A histidine just ahead of a Cys-x-x-Cys motif marks one end of the binding site on this target, a heavy-metal-associated domain-containing protein from Micrococcales. From that loop the site extends over helical surface to the C-terminal strand. The binder is an antibody Fv. All structures and binding outcomes here are computed rather than measured.

Target sequence: MATTNFLVSGMHCGGCANTVRQRVEQVPGVRGLTVDPSTGMLAVDGDEDLDGAAVLAAVEQAGYEAVRA

Starting design: VH: QVQLVQSGSELKKPGASVKVSCKASEYTLDNPGINWVKQAPGQGFEWMGWIHMDVGDLTYAQGFTGRFVFSLDTSVSTAYLQISSLKAEDTATYYCANVLNGALSYWGQGTTVTVSS VL: DVVMTQTPPSLPVNPGEPASISCRSSQSLEYSDYEIRLHWYLQKPGQSPQLLIYKVSNRFSGVPDRFSGSGSGTDFTLKISWVEAEDVGVYFCSQSREMRWTFGGGTKLEIK

Predicted complex (target, then binder):
């Protein structure tokens, strides 16, 4: 299990963090996560085979953009 | 197929207001954001900002923080751009656009606002 | 502010000949995740822009394979391997970094 960090752009509210959390939680291999809307930090705890591109796509589906930190 | 359908073009006098609508097709948005983009006659594009259709979060680009207001009506899947105190420099075609694969992949047909005394 | 500079501003081409358009950014578009958010659009006369290429080299759905994109860092190129009459219009490059969009000034492709 490893933690992968992402920086999310565009979040300005607490409800926005919940939208991101809900989408990223559904990505196969995600075991836990922390999202901080004030900094844009998204920390994902996941399986060793976690697909980082799938996390980026999930953030886009939530309405935002992410890059690996 | 994503479709963004905008309201018709407008002829306005200086000092008036205009409200442009952008209706999103219900079966096609993978990203809930509506971006607004200005194209003055014979010019390139200026990104004006965006609004989140689900939660109402928004950002205005620098230069568009005054007379420009984004809003939405979720009951009809429609975003709005309102421009108050219209000036001649507001004469442009205004587009709404939606992101796919990190790009503004889907664009409305554009709404031309002409401000003329 | 990432400034996008396109050359040439006008490009007259005979049908069936290749065309090449350059886009340069004021700062590197390479990010830590190796994803470069550099895109190409065509605006045909009287129409809204249409996406051709996203993320440097990926053709959008329905775009003919005679269009290709390449580049890295600050220098990017759109190539048309042979020009057809339907390709007339203004081509724009665009970048998106941190959900902030900037566009090149455009290249007008004309048939000679």
């Amino acid at each position: 299990m490893a933690t992968t960090n992402f920086l999310v752009s565009g979040m300005h509210c607490g409800g926005c963090a919940n939208t991101v959390r809900q989408r990223v939680e559904q990505v196969p291999g995600v075991r836990g996560l922390t999202v901080d809307p004030s900094t844009g930090m998204l920390a994902v705890d996941g399986d060793e085979d976690l697909d980082g591109a799938a996390v980026l796509a999930a953030v886009e589906q939530a309405g935002y953009e992410a890059v690996r930190a | 197929q994503v479709q963004l359908v905008q309201s018709g073009s407008e002829l306005k006098k200086p000092g008036a207001s205009v409200k442009v609508s952008c209706k999103a097709s219900e079966y096609t948005l993978d990203n809930p954001g509506i971006n607004w983009v200005k194209q003055a006659p014979g010019q390139g594009f200026e990104w004006m900002g965006w609004i989140h259709m689900d939660v109402g979060d928004l950002t205005y680009a620098q230069g568009f923080t005054g007379r420009f207001v984004f809003s939405l009506d979720t009951s009809v899947s429609t975003a709005y751009l309102q421009i108050s105190s219209l000036k001649a420099e507001d004469t442009a075609t205004y587009y709404c656009a939606n992101v796919l694969n990190g790009a503004l992949s889907y664009w409305g047909q554009g709404t031309t606002v002409t401000v003329s005394s | 502010d990432v400034v996008m500079t396109q050359t040439p501003p006008s490009l007259p081409v005979n049908p069936g000949e290749p065309a090449s358009i350059s886009c340069r950014s004021s700062q590197s578009l390479e990010y830590s995740d190796y994803e470069i958010r550099l895109h190409w659009y065509l605006q045909k006369p009287g129409q809204s822009p249409q996406l051709l290429i996203y993320k440097v080299s990926n053709r959008f759905s329905g775009v003919p394979d005679r269009f290709s994109g390449s580049g890295s860092g600050t220098d990017f190129t759109l190539k048309i391997s042979w020009v057809e009459a339907e390709d007339v219009g203004v081509y724009f490059c665009s970048q998106s970094r941190e959900m902030r969009w900037t566009f090149g000034g455009g290249t007008k492709l004309e048939i000679k």

The prefixes H: and L: mark the binder's heavy and light chains, and unprefixed residues belong to the target. Numbering runs sequentially along each chain and follows no antibody scheme. The starting design is the first lead.

## Candidate 1: H:His52→Asn

With H:His52→Asn, the binder is predicted to bind as before. In CDR-H2, the histidine hydrogen-bonds to the Ala62 backbone and rests against Tyr64. Asparagine keeps that bond and trades the ring contact for a hydrogen bond to Tyr64, while H:Thr59 gains one to His12. The exchange seems even, and the current lead stays.

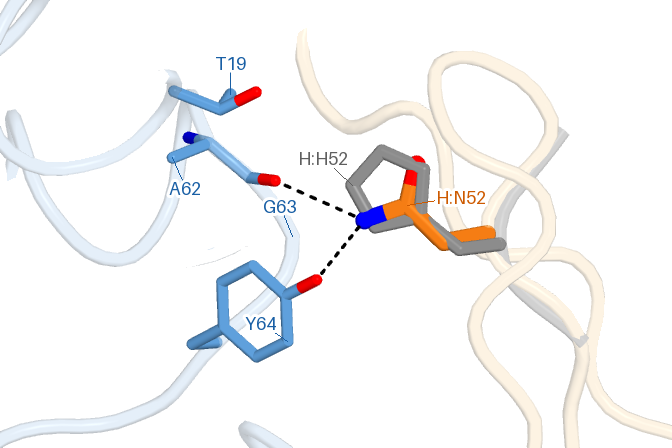
H:His52→Asn near Thr19, Ala62, Gly63 and Tyr64, with the old side chain gray, the new one orange and target residues blue. Throughout, dashed lines are the polar contacts of just the one model drawn; some don't hold up in repeat predictions, and the text doesn't count them.

## Candidate 2: H:Leu58→Asn

Once H:Leu58→Asn is made, binding is expected to stay level with the current lead. This CDR-H2 leucine only grazes His12. The asparagine bonds to His12 through its backbone, and H:Thr59 again gains a bond there. These additions bring no apparent benefit, and the swap is dropped.

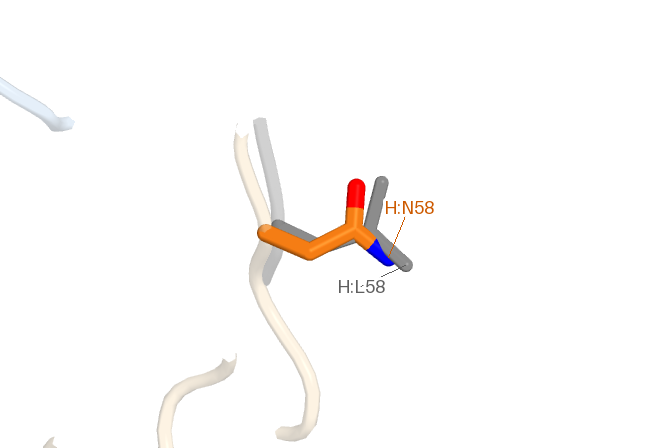
H:Leu58→Asn, with no target residue close enough to be drawn.

## Candidate 3: H:Gly102→Ser

H:Gly102→Ser gives a predicted gain in affinity. The CDR-H3 glycine reaches Glu60 through a backbone hydrogen bond alone. Serine preserves it and adds a side-chain bond to the same helix residue. A small hydroxyl suits an acidic partner and probably secures the loop without crowding it. This becomes the current lead.

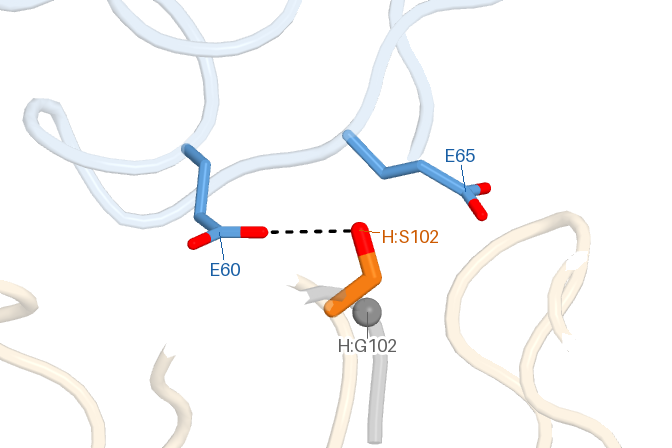
H:Gly102→Ser with Glu60 and Glu65.

## Candidate 4: L:Arg97→Lys

L:Arg97→Lys yields a binder modelled to grip about as firmly as the current lead. The CDR-L3 arginine brushes Glu65 and Val67, and lysine brushes only Glu65. Both carry a positive charge and neither engages closely, which may explain the tie. Arginine stays.

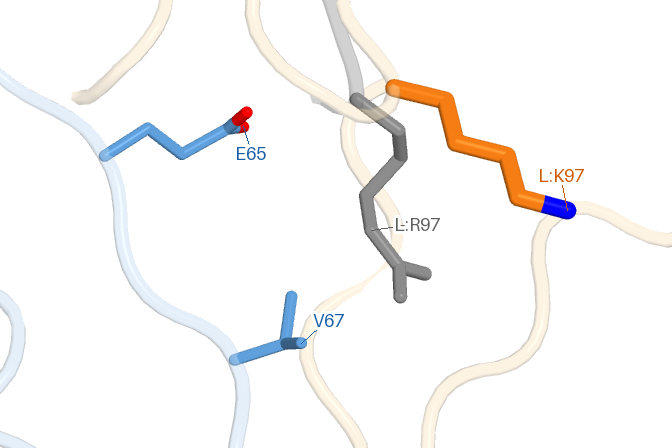
L:Arg97→Lys with Glu65 and Val67.

## Candidate 5: L:Glu35→Tyr

Carrying L:Glu35→Tyr, the binder is predicted to attach more firmly. The CDR-L1 glutamate hardly reaches Leu56, whereas tyrosine lies against it, and L:Asp33 gains a salt bridge with Arg68. An aromatic ring is a more natural cover for a helix leucine than a carboxylate, though the new salt bridge may also contribute. The swap joins the current lead.

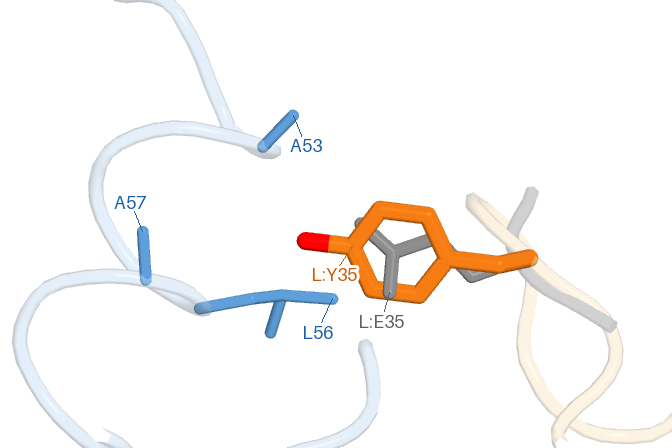
L:Glu35→Tyr with Ala53, Leu56 and Ala57.

## Candidate 6: H:Val55→Gly

Predicted affinity after H:Val55→Gly stands below that of the current lead. The CDR-H2 valine makes light contact with Cys16, Thr19 and Tyr64, and glycine keeps no lasting contact. Even this thin nonpolar cover may matter, or glycine may loosen the loop. Valine is retained.

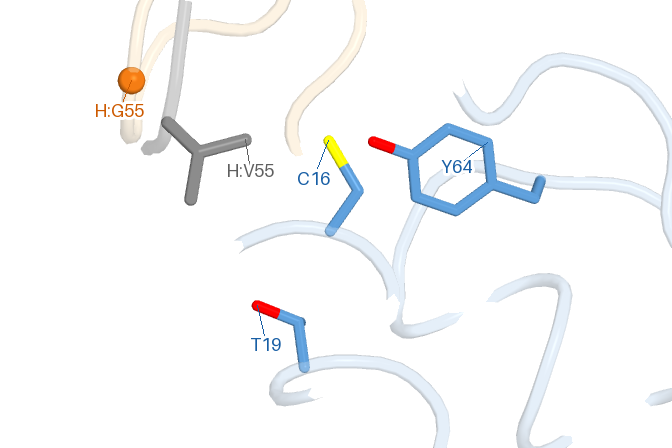
H:Val55→Gly with Cys16, Thr19 and Tyr64.

## Candidate 7: H:Asp54→Glu

With H:Asp54→Glu, computed binding is essentially unchanged. Neither acid at this CDR-H2 position holds a contact with the target, so the extra methylene probably has nothing to act on. The current lead stands.

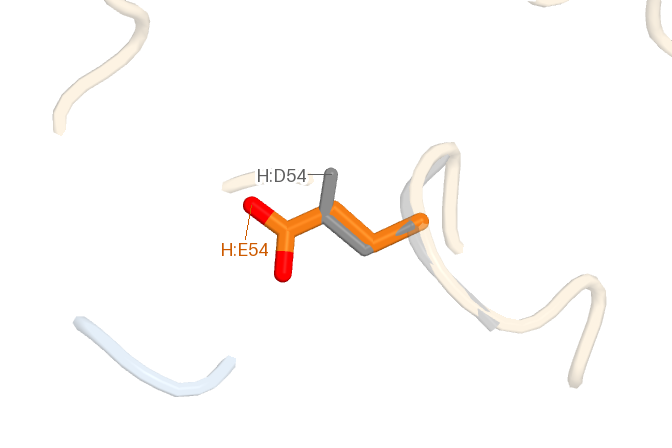
H:Asp54→Glu, with no target residue near enough to show.

## Candidate 8: L:Arg37→Gln

Once L:Arg37→Gln is introduced, binding is expected to fall far below that of the current lead. This CDR-L1 arginine lies along Glu65, forms a salt bridge with it and hydrogen-bonds to the Ala66 backbone. Glutamine offers only a hydrogen bond to Glu65. Losing both charge and reach likely weakens the hold on the strand, and the swap is discarded.

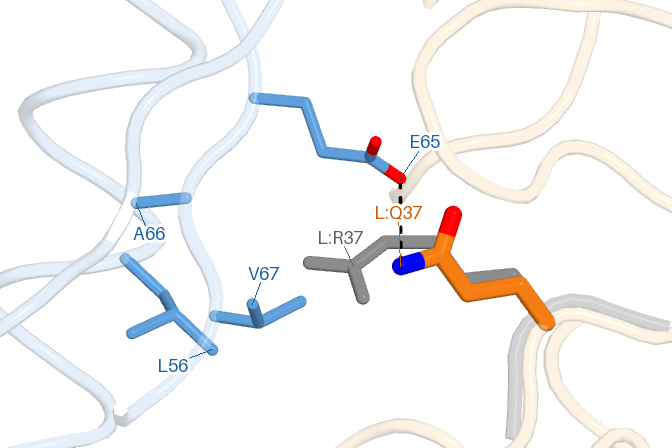
L:Arg37→Gln with Leu56, Glu65, Ala66 and Val67.

## Candidate 9: H:Asp57→Gln

H:Asp57→Gln brings a large predicted loss in affinity. The CDR-H2 aspartate nestles against His12, Cys13 and Cys16, hydrogen-bonding to the backbone and side chain of His12 and to Tyr64. Glutamine has no stable contact in the new pose. A compact carboxylate seems to fit this loop in a way the longer, neutral amide cannot. Aspartate stays.

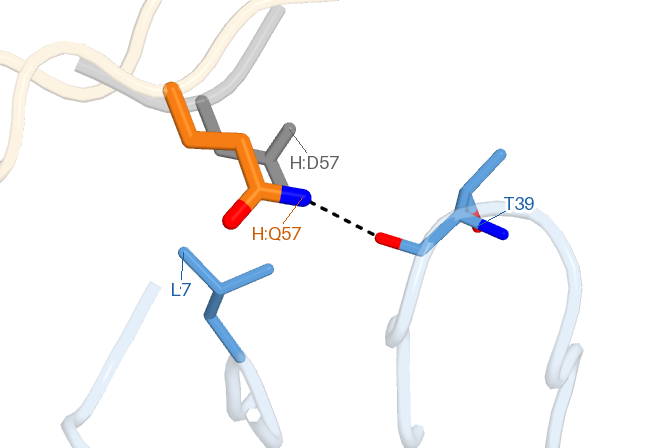
H:Asp57→Gln, with the old binder laid onto the new pose and Leu7 and Thr39 drawn.

## Candidate 10: H:Asp57→Glu

H:Asp57→Glu yields a binder predicted to grip less firmly than the current lead. Glutamate keeps the bonds to the His12 backbone and Tyr64 and sits against Met11, His12 and Cys16. It loses the Cys13 contact and the bond to the His12 side chain. The setback is smaller than with glutamine, suggesting that charge and length both count. The swap is not kept.

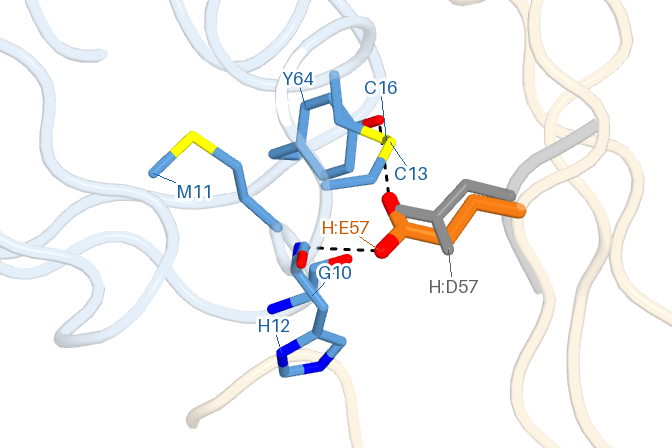
H:Asp57→Glu with Gly10, Met11, His12, Cys13, Cys16 and Tyr64.

## Candidate 11: H:Leu100→Ile

Carrying H:Leu100→Ile, the binder is expected to attach far less firmly. The CDR-H3 leucine only skims Glu60. Isoleucine loses that touch, and neighboring H:Val99 also comes away from Glu60. These modest contacts hardly explain so large a drop, but branching next to the backbone may distort the loop. Leucine remains.

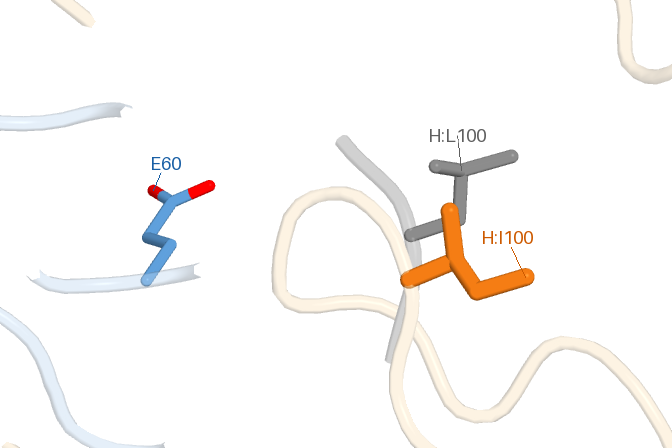
H:Leu100→Ile with Glu60.

## Candidate 12: H:Pro32→Tyr

Modelled affinity after H:Pro32→Tyr stands far below that of the current lead. The CDR-H1 proline fits against Ala62 and Gly63 at the end of a helix. Tyrosine gives this up for a hydrogen bond to Arg23, and H:Asp57 loses its bond to Tyr64. The larger ring probably disrupts a close fit, with effects reaching CDR-H2. Proline is kept.

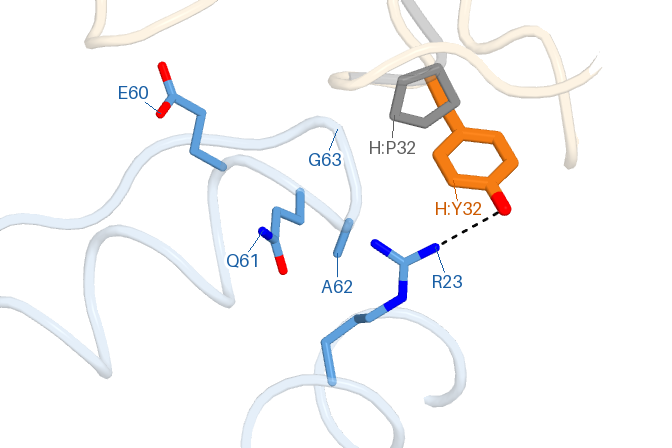
H:Pro32→Tyr with Arg23, Glu60, Gln61, Ala62 and Gly63.

## Candidate 13: L:Tyr34→Ser

With L:Tyr34→Ser, the binder is predicted to bind about as readily as before. In the current lead, this CDR-L1 tyrosine covers Gly52, Ala53, Leu56 and Arg68. Serine instead meets Val67 and hydrogen-bonds to the Arg68 backbone. The new strand contacts may offset the lost helix coverage. Tyrosine stays.

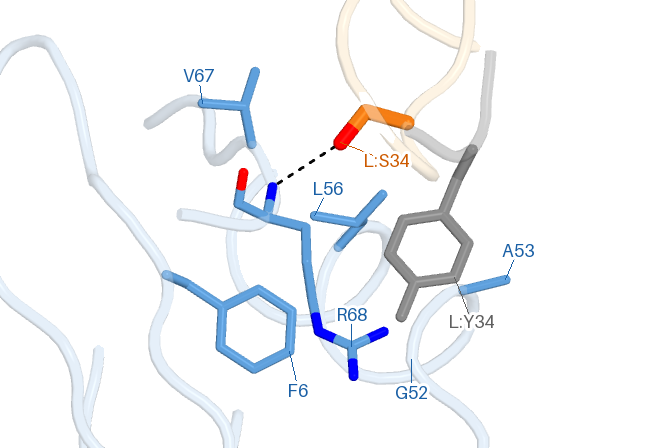
L:Tyr34→Ser with Phe6, Gly52, Ala53, Leu56, Val67 and Arg68.

## Candidate 14: L:Arg37→His

Once L:Arg37→His is in place, binding is expected to drop sharply relative to the current lead. Like glutamine, histidine hydrogen-bonds to Glu65 but lacks arginine's salt bridge, close packing and bond to Ala66. A shorter, mostly neutral donor appears insufficient, and the swap is dropped.

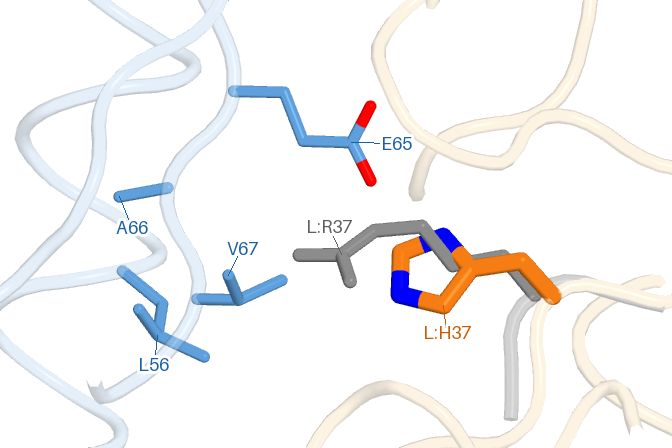
L:Arg37→His with Leu56, Glu65, Ala66 and Val67.

## Candidate 15: L:Arg37→Val

For L:Arg37→Val, the prediction is a large loss in affinity. Valine scarcely reaches Glu65 and makes none of arginine's polar bonds. L:Tyr31 picks up contact with Glu65 and a hydrogen bond to Ser9, but H:Ser102 loses its side-chain bond to Glu60 and L:Asp33 its salt bridge with Arg68. The arginine seems to help position the wider interface, and it stays.

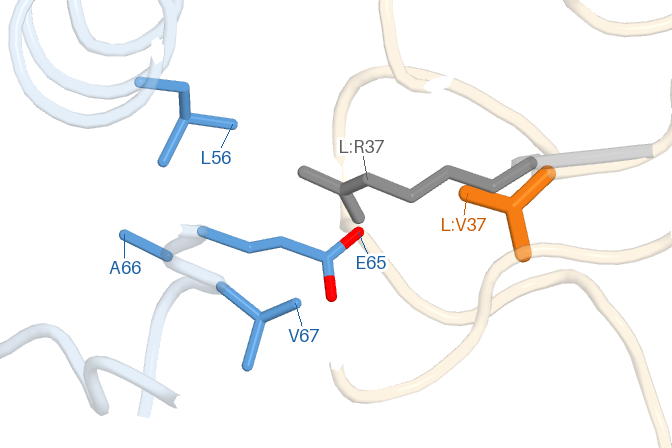
L:Arg37→Val with Leu56, Glu65, Ala66 and Val67.

## Candidate 16: L:Ser96→Ile

L:Ser96→Ile yields a binder predicted to grip more firmly than the current lead. The CDR-L3 serine makes only glancing contact with Glu65, while isoleucine presses against it. Glutamate has a nonpolar stem, and the larger side chain plausibly fills space beside it while the L:Arg37 salt bridge persists. The swap is carried forward.

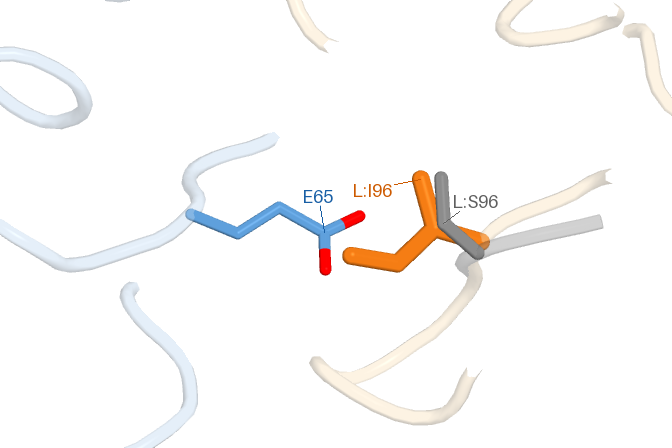
L:Ser96→Ile with Glu65.

## What the target asks of a binder

The best design combines H:Gly102→Ser, L:Glu35→Tyr and L:Ser96→Ile. It is predicted to bind far better than the starting design, and its interface is modelled with confidence.

Final design: VH: QVQLVQSGSELKKPGASVKVSCKASEYTLDNPGINWVKQAPGQGFEWMGWIHMDVGDLTYAQGFTGRFVFSLDTSVSTAYLQISSLKAEDTATYYCANVLNSALSYWGQGTTVTVSS VL: DVVMTQTPPSLPVNPGEPASISCRSSQSLEYSDYYIRLHWYLQKPGQSPQLLIYKVSNRFSGVPDRFSGSGSGTDFTLKISWVEAEDVGVYFCSQIREMRWTFGGGTKLEIK

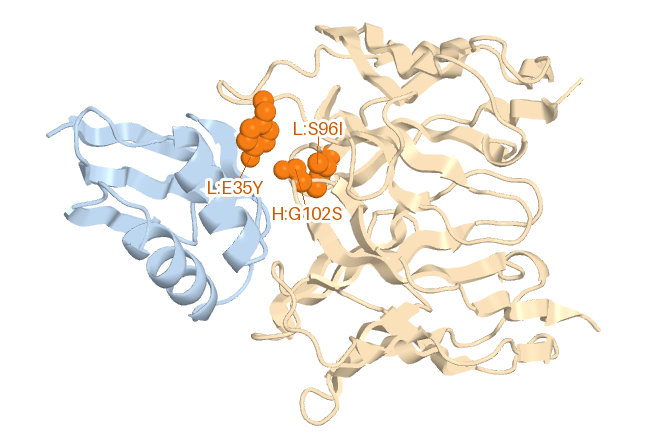
The final complex, with the target pale blue, the binder pale orange and side chains that differ from the start as orange spheres.

The predictions favor a charged anchor on each side of the site. Glu65 and the Ala66 backbone call for the long, positive side chain of L:Arg37, supported by nonpolar contact from L:Ile96 and L:Met99. The His12 loop and Tyr64 call for the short acid of H:Asp57, with H:Val55 nearby.

Between these anchors, the models prefer a small hydrogen-bond donor at H:Ser102 facing Glu60, compact H:Pro32 against Ala62 and Gly63, and an aromatic ring at L:Tyr35 over Leu56. The particular swaps tried at H:His52, H:Asp54, H:Leu58, L:Tyr34 and L:Arg97 make little predicted difference.

The predictions argue against shorter, neutral replacements for L:Arg37, longer side chains at H:Asp57, a bulky ring at H:Pro32 and glycine at H:Val55. They also disfavor isoleucine at H:Leu100, where even a conservative swap at a slight contact carries a large modelled cost.